# Nanobody binders to a Pseudomonas transcriptional regulator

Target, a transcriptional regulator from Pseudomonas: MNGDDSPIEFRDREHISLFLSGSLEGGSIDDAAEAFGVVIRAYGVDKMARESRLSVEHLARSFGDRGDPDLSTVLAVMKVLDILLTTRVKDEREDD

Starting nanobody (numbered sequentially, like the target): EVQLVESGGGLVQAGGSLRLSCVASGITISGKAMAWYRQPPGNERDWVATILRHPAVYADSVKGRFTVSRDNAKNTLYLQMNSLEPEDTATYYCWDDRNRIWGQGTLVTVSS

All structures and binding outcomes here are computed predictions, not assay measurements.

## CDR2 and the target's helices

In round 1, the predicted effect of L52K/R53N/R98H is weaker binding than the starting design's. Lys52 keeps the leucine's contacts with target Phe19, Asp31, Glu34 and Ala35 and adds salt bridges to both acids. However, Asn53 gives up a salt bridge to target Asp31 for a hydrogen bond to Ser23, and His98 in CDR3 loses the arginine's bridges to target Glu34 and Asp65. The new charge pairs apparently do not cover the losses.

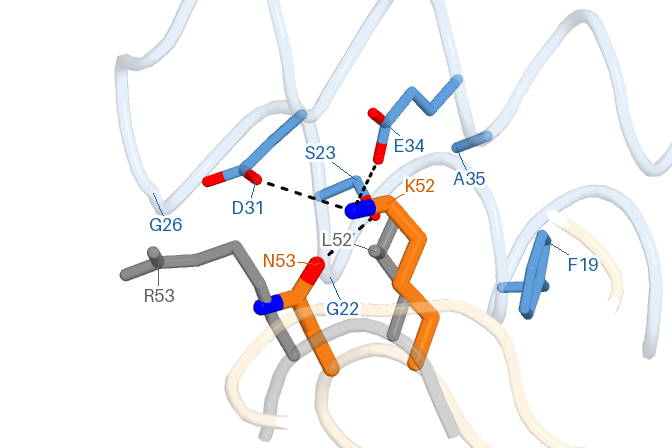
L52K/R53N near target Phe19, Ser23, Asp31 and Glu34, with old side chains gray, new ones orange and target residues blue. Here and below, any dashes link polar atoms that lie close in one sampled model; the text counts only contacts that most of the models share.

Round 2 makes T50S in the starting design, and predicted affinity falls sharply. Thr50 rests against target Ile8 and Phe19, whereas the serine variant has no reliable docked position. Serine lacks only a methyl group, which suggests that this small nonpolar contact matters.

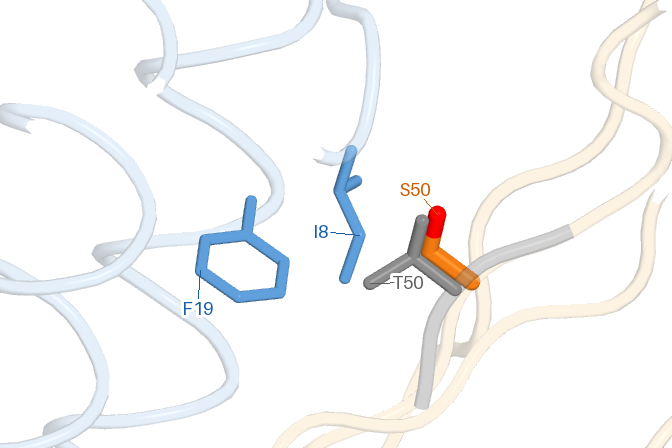
T50S beside target Ile8 and Phe19.

Predicted binding with L52R/D97Q, in round 3, worsens greatly, and the model cannot place the binder with confidence. Arginine may be too long for the leucine's spot, while neutral glutamine cannot keep Asp97's salt bridge to target Arg41. Either change could be responsible.

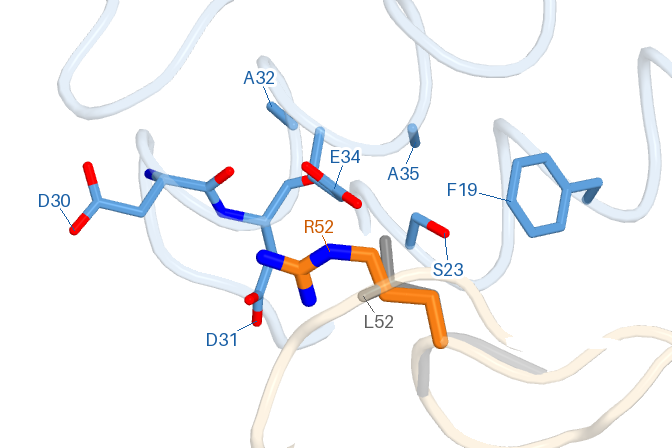
L52R, laid onto the earlier design's pose, near target Phe19, Asp31, Glu34 and Ala35.

If you make P55Y/A56T in the starting design, as round 4 does, predicted binding goes up. Pro55 only grazes target Gly22, but Tyr55 lies across Ser23, Gly26, Gly27 and Asp31, with a backbone hydrogen bond to Asp31. Glycines leave the main chain exposed, a good surface for a flat ring. Thr56 makes no lasting contact, so tyrosine is the likelier contributor, though it is not tested alone.

The binder also shifts: its Trp47 reaches target Phe19 as its Leu52 leaves that ring, and its Tyr37 loses hydrogen bonds to the backbone of target Pro7 and Ile8. This variant becomes the best design so far.

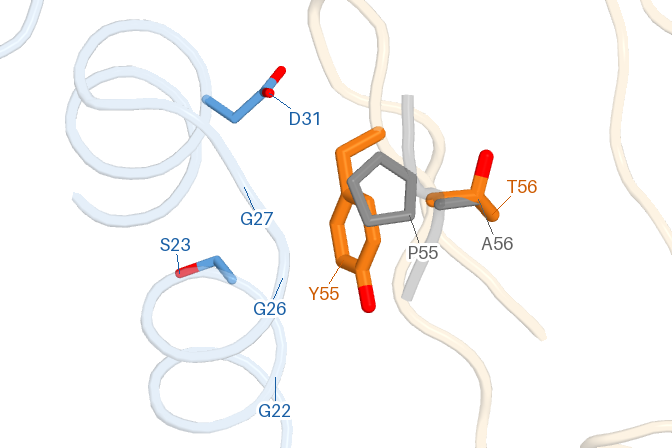
P55Y/A56T, with the old binder laid onto the new pose, near target Ser23, Gly26, Gly27 and Asp31.

## The CDR2 loop and the CDR3 charges

The R53F/R100Q variant of round 5 is predicted to bind less strongly than the best design so far. Phe53 stays against target Asp30 and Asp31 but cannot form the salt bridges that Arg53 now makes to Glu34 and Asp65. Gln100 removes a positive charge near target Arg41, yet also loses close contact with it. The two effects cannot be separated here.

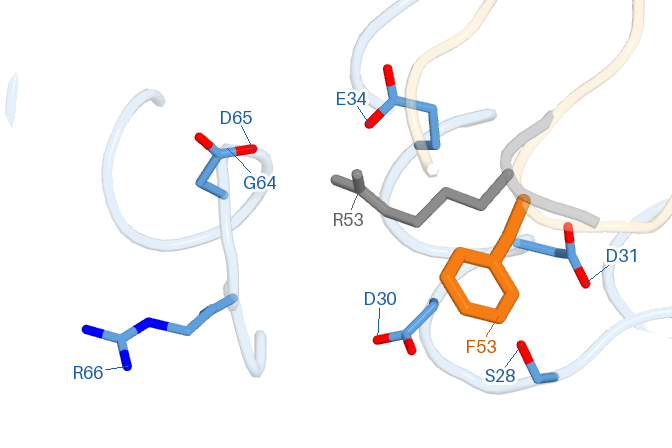
R53F near target Asp30, Asp31, Glu34 and Asp65.

Round 6 sets Y55W/D97L/R98Y against the best design so far, and its predicted binding is far inferior. Trp55 covers much of the tyrosine's patch and adds a hydrogen bond to the backbone of target Gly22. The clearer losses are in CDR3: Leu97 still touches target Val38 but has no salt bridge to Arg41, and Tyr98 replaces bridges to target Glu34 and Asp65 with a hydrogen bond to Glu34. Losing these complementary charges plausibly costs the most.

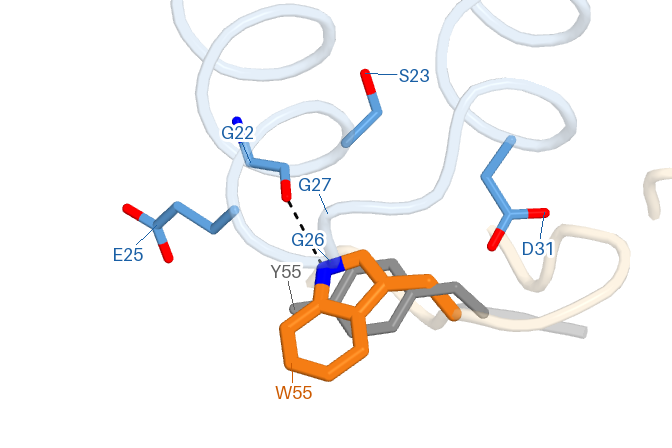
Y55W near target Gly22, Ser23, Gly26 and Asp31.

The computed effect of L52I/Y55V/R100K, in round 7, is much weaker binding, and no dependable pose emerges. Isoleucine branches closer to the backbone than leucine and may sit poorly against target Asp31, Glu34 and Ala35. Valine has no ring to cover the target's glycines, and lysine alters the group beside target Arg41.

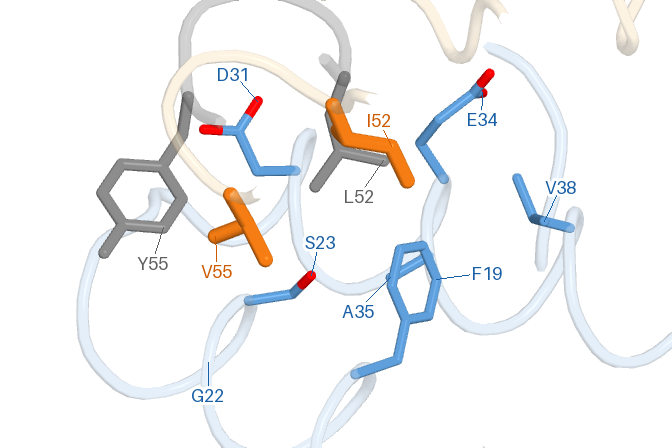
L52I/Y55V near target Phe19, Ser23, Asp31 and Glu34.

For Y55F/R100K, in round 8, predicted affinity is down. Phe55, without the tyrosine's hydroxyl, keeps target Gly26, Gly27 and Asp31 but loses Ser23. Lys100 hydrogen-bonds to the backbone of target Arg41 instead of packing against that residue, and the binder's Arg98 loses its bridge to target Glu34. Even conservative changes seem to disturb neighboring contacts.

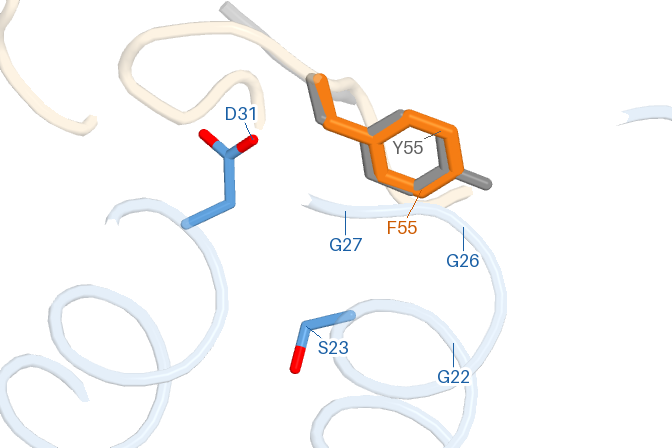
Y55F near target Ser23, Gly26, Gly27 and Asp31.

Predicted binding with L52F alone, in round 9, worsens greatly. Leu52 fits against target Asp31, Glu34 and Ala35, but the phenylalanine variant finds no convincing placement. Both side chains are hydrophobic, so the difficulty is probably the ring's size and shape.

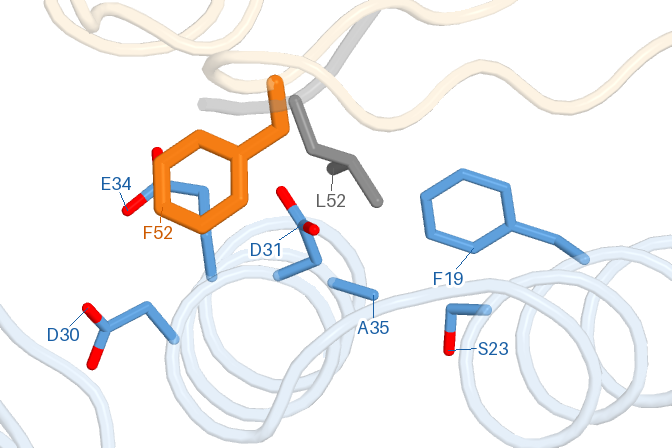
L52F, laid onto the earlier design's pose, near target Asp31, Glu34 and Ala35.

If you make R53V, as in round 10, predicted binding goes up. Valine gives up the salt bridges to target Glu34 and Asp65, keeps the contact with Asp30 and the backbone hydrogen bond to Asp31, and adds packing against Asp31. A compact side chain may settle here more easily than a long, flexible one, and the binder's Arg98 already pairs with both abandoned acids. R53V joins the best design so far.

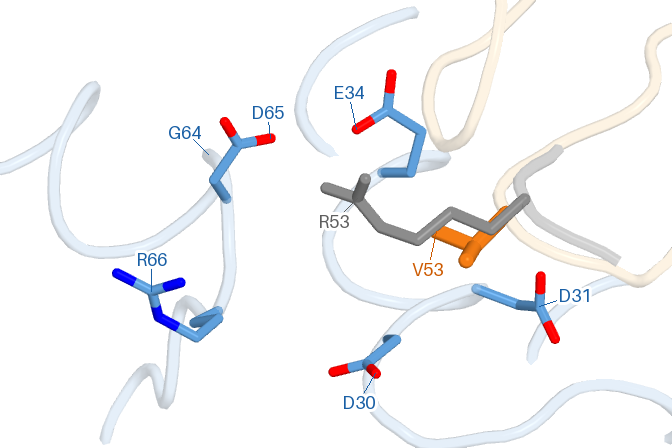
R53V near target Asp30, Asp31, Glu34 and Asp65.

The H54R/V57L/N99G variant of round 11 is predicted to bind more strongly than that design. Arg54 keeps the histidine's backbone hydrogen bond to target Asp31 and adds a salt bridge to Asp30 and a hydrogen bond to Ser28, a natural match for this acidic, polar patch. Leu57 reaches target Gly22 as well as the valine's partners, Phe19 and Ser23. Position 99 makes no lasting contact before or after.

In the framework, Trp47 gains contact with target Glu9 and His15, and Trp102 hydrogen-bonds to the backbone of target Asp5. No change can be credited alone, and all three are carried forward.

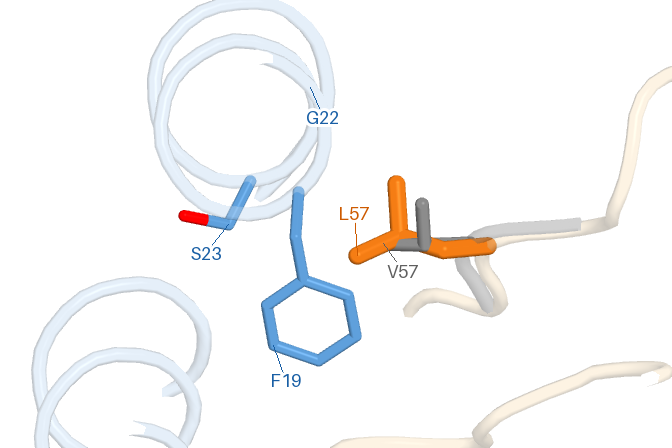
V57L beside target Phe19, Gly22 and Ser23.

## The faces around target Asp31 and Arg41

Round 12 compares L52F/Y55F/D97S with the best design so far, and its predicted binding is far inferior. The binder docks differently: Phe52 moves from target Asp31, Glu34 and Ala35 to Phe19 and Gly22, while Phe55 leaves Gly26, Gly27 and Asp31 for Leu18 and Gly22. Ser97 has no salt bridge to target Arg41. The displacement fits round 9's suggestion that a ring at 52 does not suit the leucine's site.

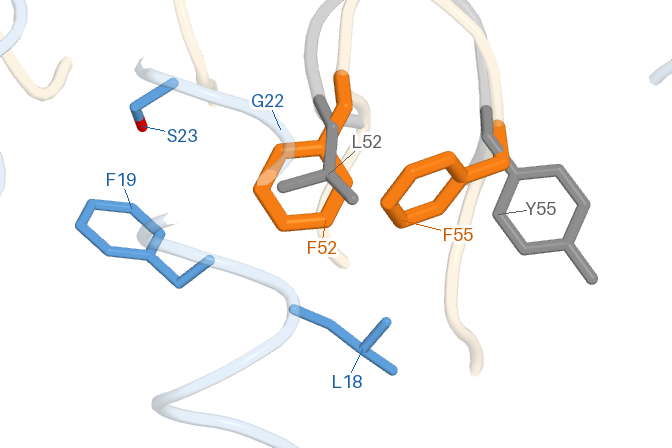
L52F/Y55F, with the old binder laid onto the new pose, near target Leu18, Phe19 and Gly22.

The expected effect of Y55H/D97R, in round 13, is much weaker binding, with no trustworthy complex to inspect. Histidine offers a smaller, more polar ring to target Gly26 and Gly27. Arginine at 97 would face target Arg41, presumably turning attraction into repulsion.

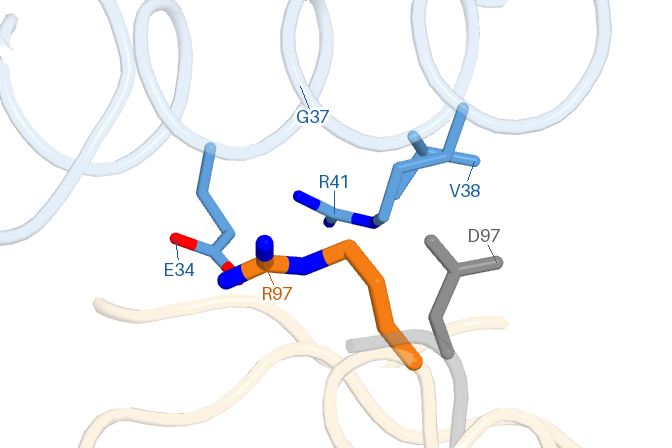
D97R, laid onto the earlier design's pose, near target Val38 and Arg41.

For G31R/L52D/I101Y, in round 14, predicted affinity drops steeply, and the docking is again uncertain. The binder's Gly31 and Ile101 have little or no target contact to lose. Aspartate at 52 is the likeliest cause, since it would put a negative charge against target Asp31 and Glu34.

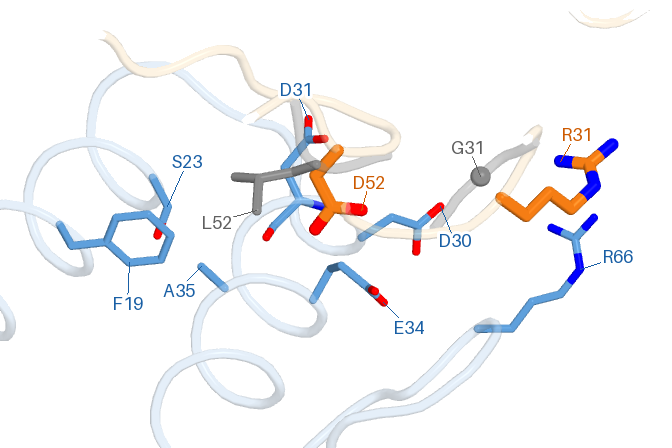
L52D/G31R, laid onto the earlier design's pose, near target Asp30, Asp31 and Glu34.

## CDR1 and the contacts flanking CDR2

Predicted binding with G31D/L57K/I101L, in round 15, worsens. The binder's new Asp31 only brushes target Glu34, as the glycine does, and position 101 still makes no stable contact. Lys57 keeps target Phe19 but loses Gly22 and Ser23, and as the pose shifts, the binder's Trp47 loses target His15 and Phe19. A charged side chain may be poorly suited beside that aromatic patch.

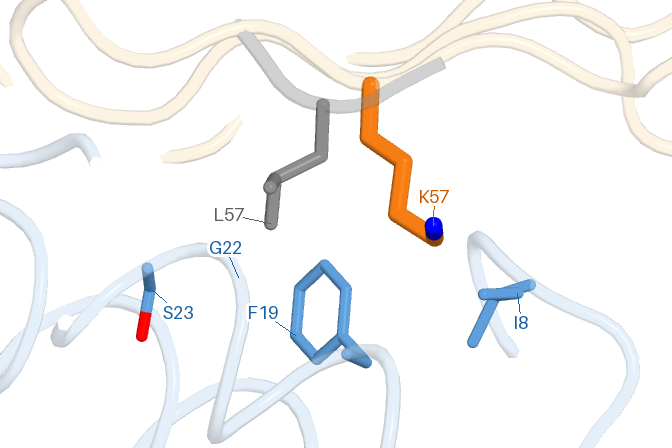
L57K near target Phe19, Gly22 and Ser23.

If you make Y55F/R100S, as in round 16, predicted binding goes down sharply. Phe55 still covers target Gly26, Gly27 and Asp31, but the backbone hydrogen bond to Asp31 is gone. Ser100 loses the arginine's hydrogen bond to target Ser6 and its packing on Arg41, and the binder's Ala33 comes away from target Glu34. As in round 5, removing the like charge near Arg41 brings no net benefit in this combination.

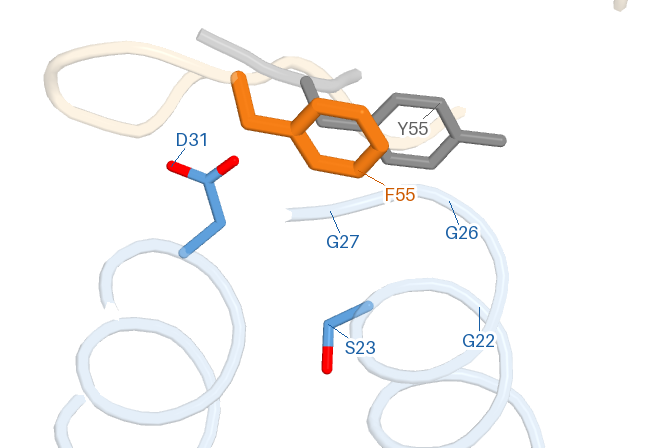
Y55F near target Gly26, Gly27 and Asp31.

The V53R/R54H/Y55I variant of round 17 is predicted to bind far less strongly. Arg53 forms a salt bridge to target Asp31, but His54 loses the arginine's links to Ser28, Asp30 and Asp31. In a shifted pose, Ile55 leaves target Gly26, Gly27 and Asp31 for Phe19, Gly22 and Ser23. All three backbone hydrogen bonds from these positions to Asp31 disappear, which likely unseats the loop.

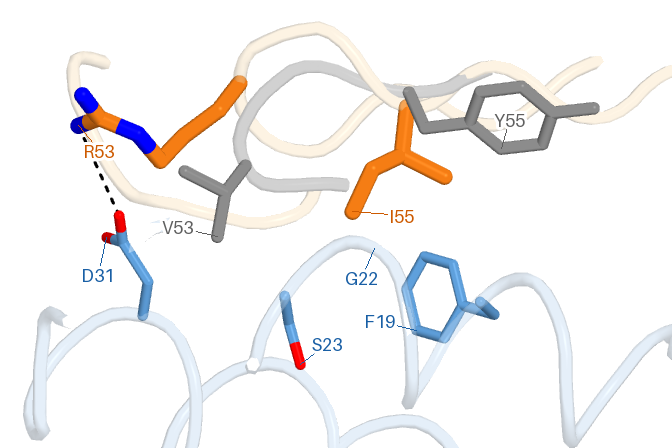
Y55I/V53R, with the old binder laid onto the new pose, near target Phe19, Gly22, Ser23 and Asp31.

Round 18 sets A33G/V53L against the best design so far, and its predicted binding is far inferior. Gly33 keeps the backbone hydrogen bond to target Glu34 but lacks the methyl group that packs there. Leu53 touches target Asp31 yet loses Asp30 and the backbone hydrogen bond, and the neighboring Arg54 lets go of target Ser28. Both positions may need a close steric fit.

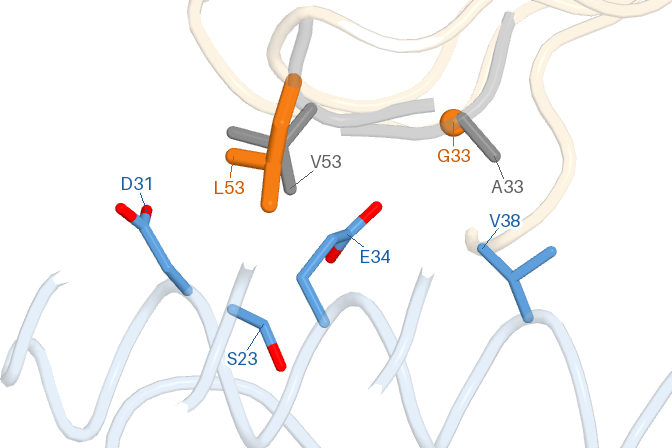
V53L/A33G, with the old binder laid onto the new pose, near target Asp31 and Glu34.

In round 19, the predicted effect of G31N/D97E/R98T is much weaker binding. Asn31 makes no lasting contact. Glu97 retains the negative charge and touches target Val38, but forms no salt bridge to Arg41, so length may matter as well as charge. Thr98 loses the bridges to target Glu34 and Asp65, and the binder's Ala33 also loses its hold on Glu34.

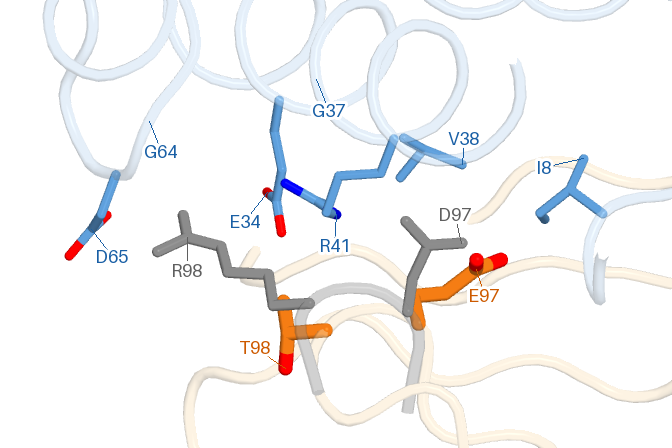
D97E/R98T near target Glu34, Val38, Arg41 and Asp65.

## The whole interface

The best design overall comes from round 11 and carries H54R/V57L/N99G on top of P55Y/A56T and R53V. It is predicted to bind far better than the starting nanobody, with a confidently modelled interface.

Final sequence: EVQLVESGGGLVQAGGSLRLSCVASGITISGKAMAWYRQPPGNERDWVATILVRYTLYADSVKGRFTVSRDNAKNTLYLQMNSLEPEDTATYYCWDDRGRIWGQGTLVTVSS

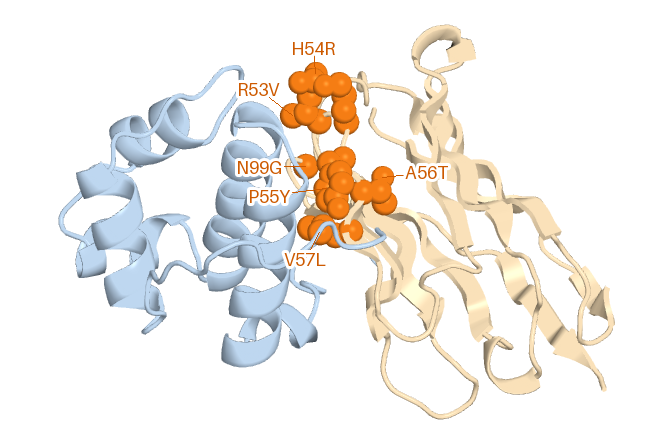
The whole final complex, with the target pale blue, the binder pale orange and side chains that differ from the start as orange spheres.

## What the target wants

The predictions favor a closely fitted CDR2 whose positions 53 to 55 make backbone hydrogen bonds to target Asp31. The preferred side chains are leucine at 52 against target Glu34 and Ala35, compact valine at 53, arginine at 54 for target Ser28 and Asp30, and tyrosine at 55 over target Gly26 and Gly27. Target Phe19 is best served by the nonpolar surfaces of the binder's Trp47, Thr50 and Leu57.

In CDR3, they favor Asp97 opposite target Arg41, Arg98 opposite target Glu34 and Asp65, and Arg100 reaching target Ser6, despite its like charge near Arg41. The binder's Ala33 holds target Glu34, while its Tyr37, Trp95 and Trp102 gather around target Pro7.

The clearest changes to avoid, each tested alone, are serine at 50 and phenylalanine at 52. Every other variant that replaces Leu52, Tyr55, Asp97, Arg98 or Arg100 is also predicted to bind worse, though always with accompanying changes. Extra salt bridges are no guarantee on this acidic surface: the predictions favor them where the loop's packing and backbone hydrogen bonds survive.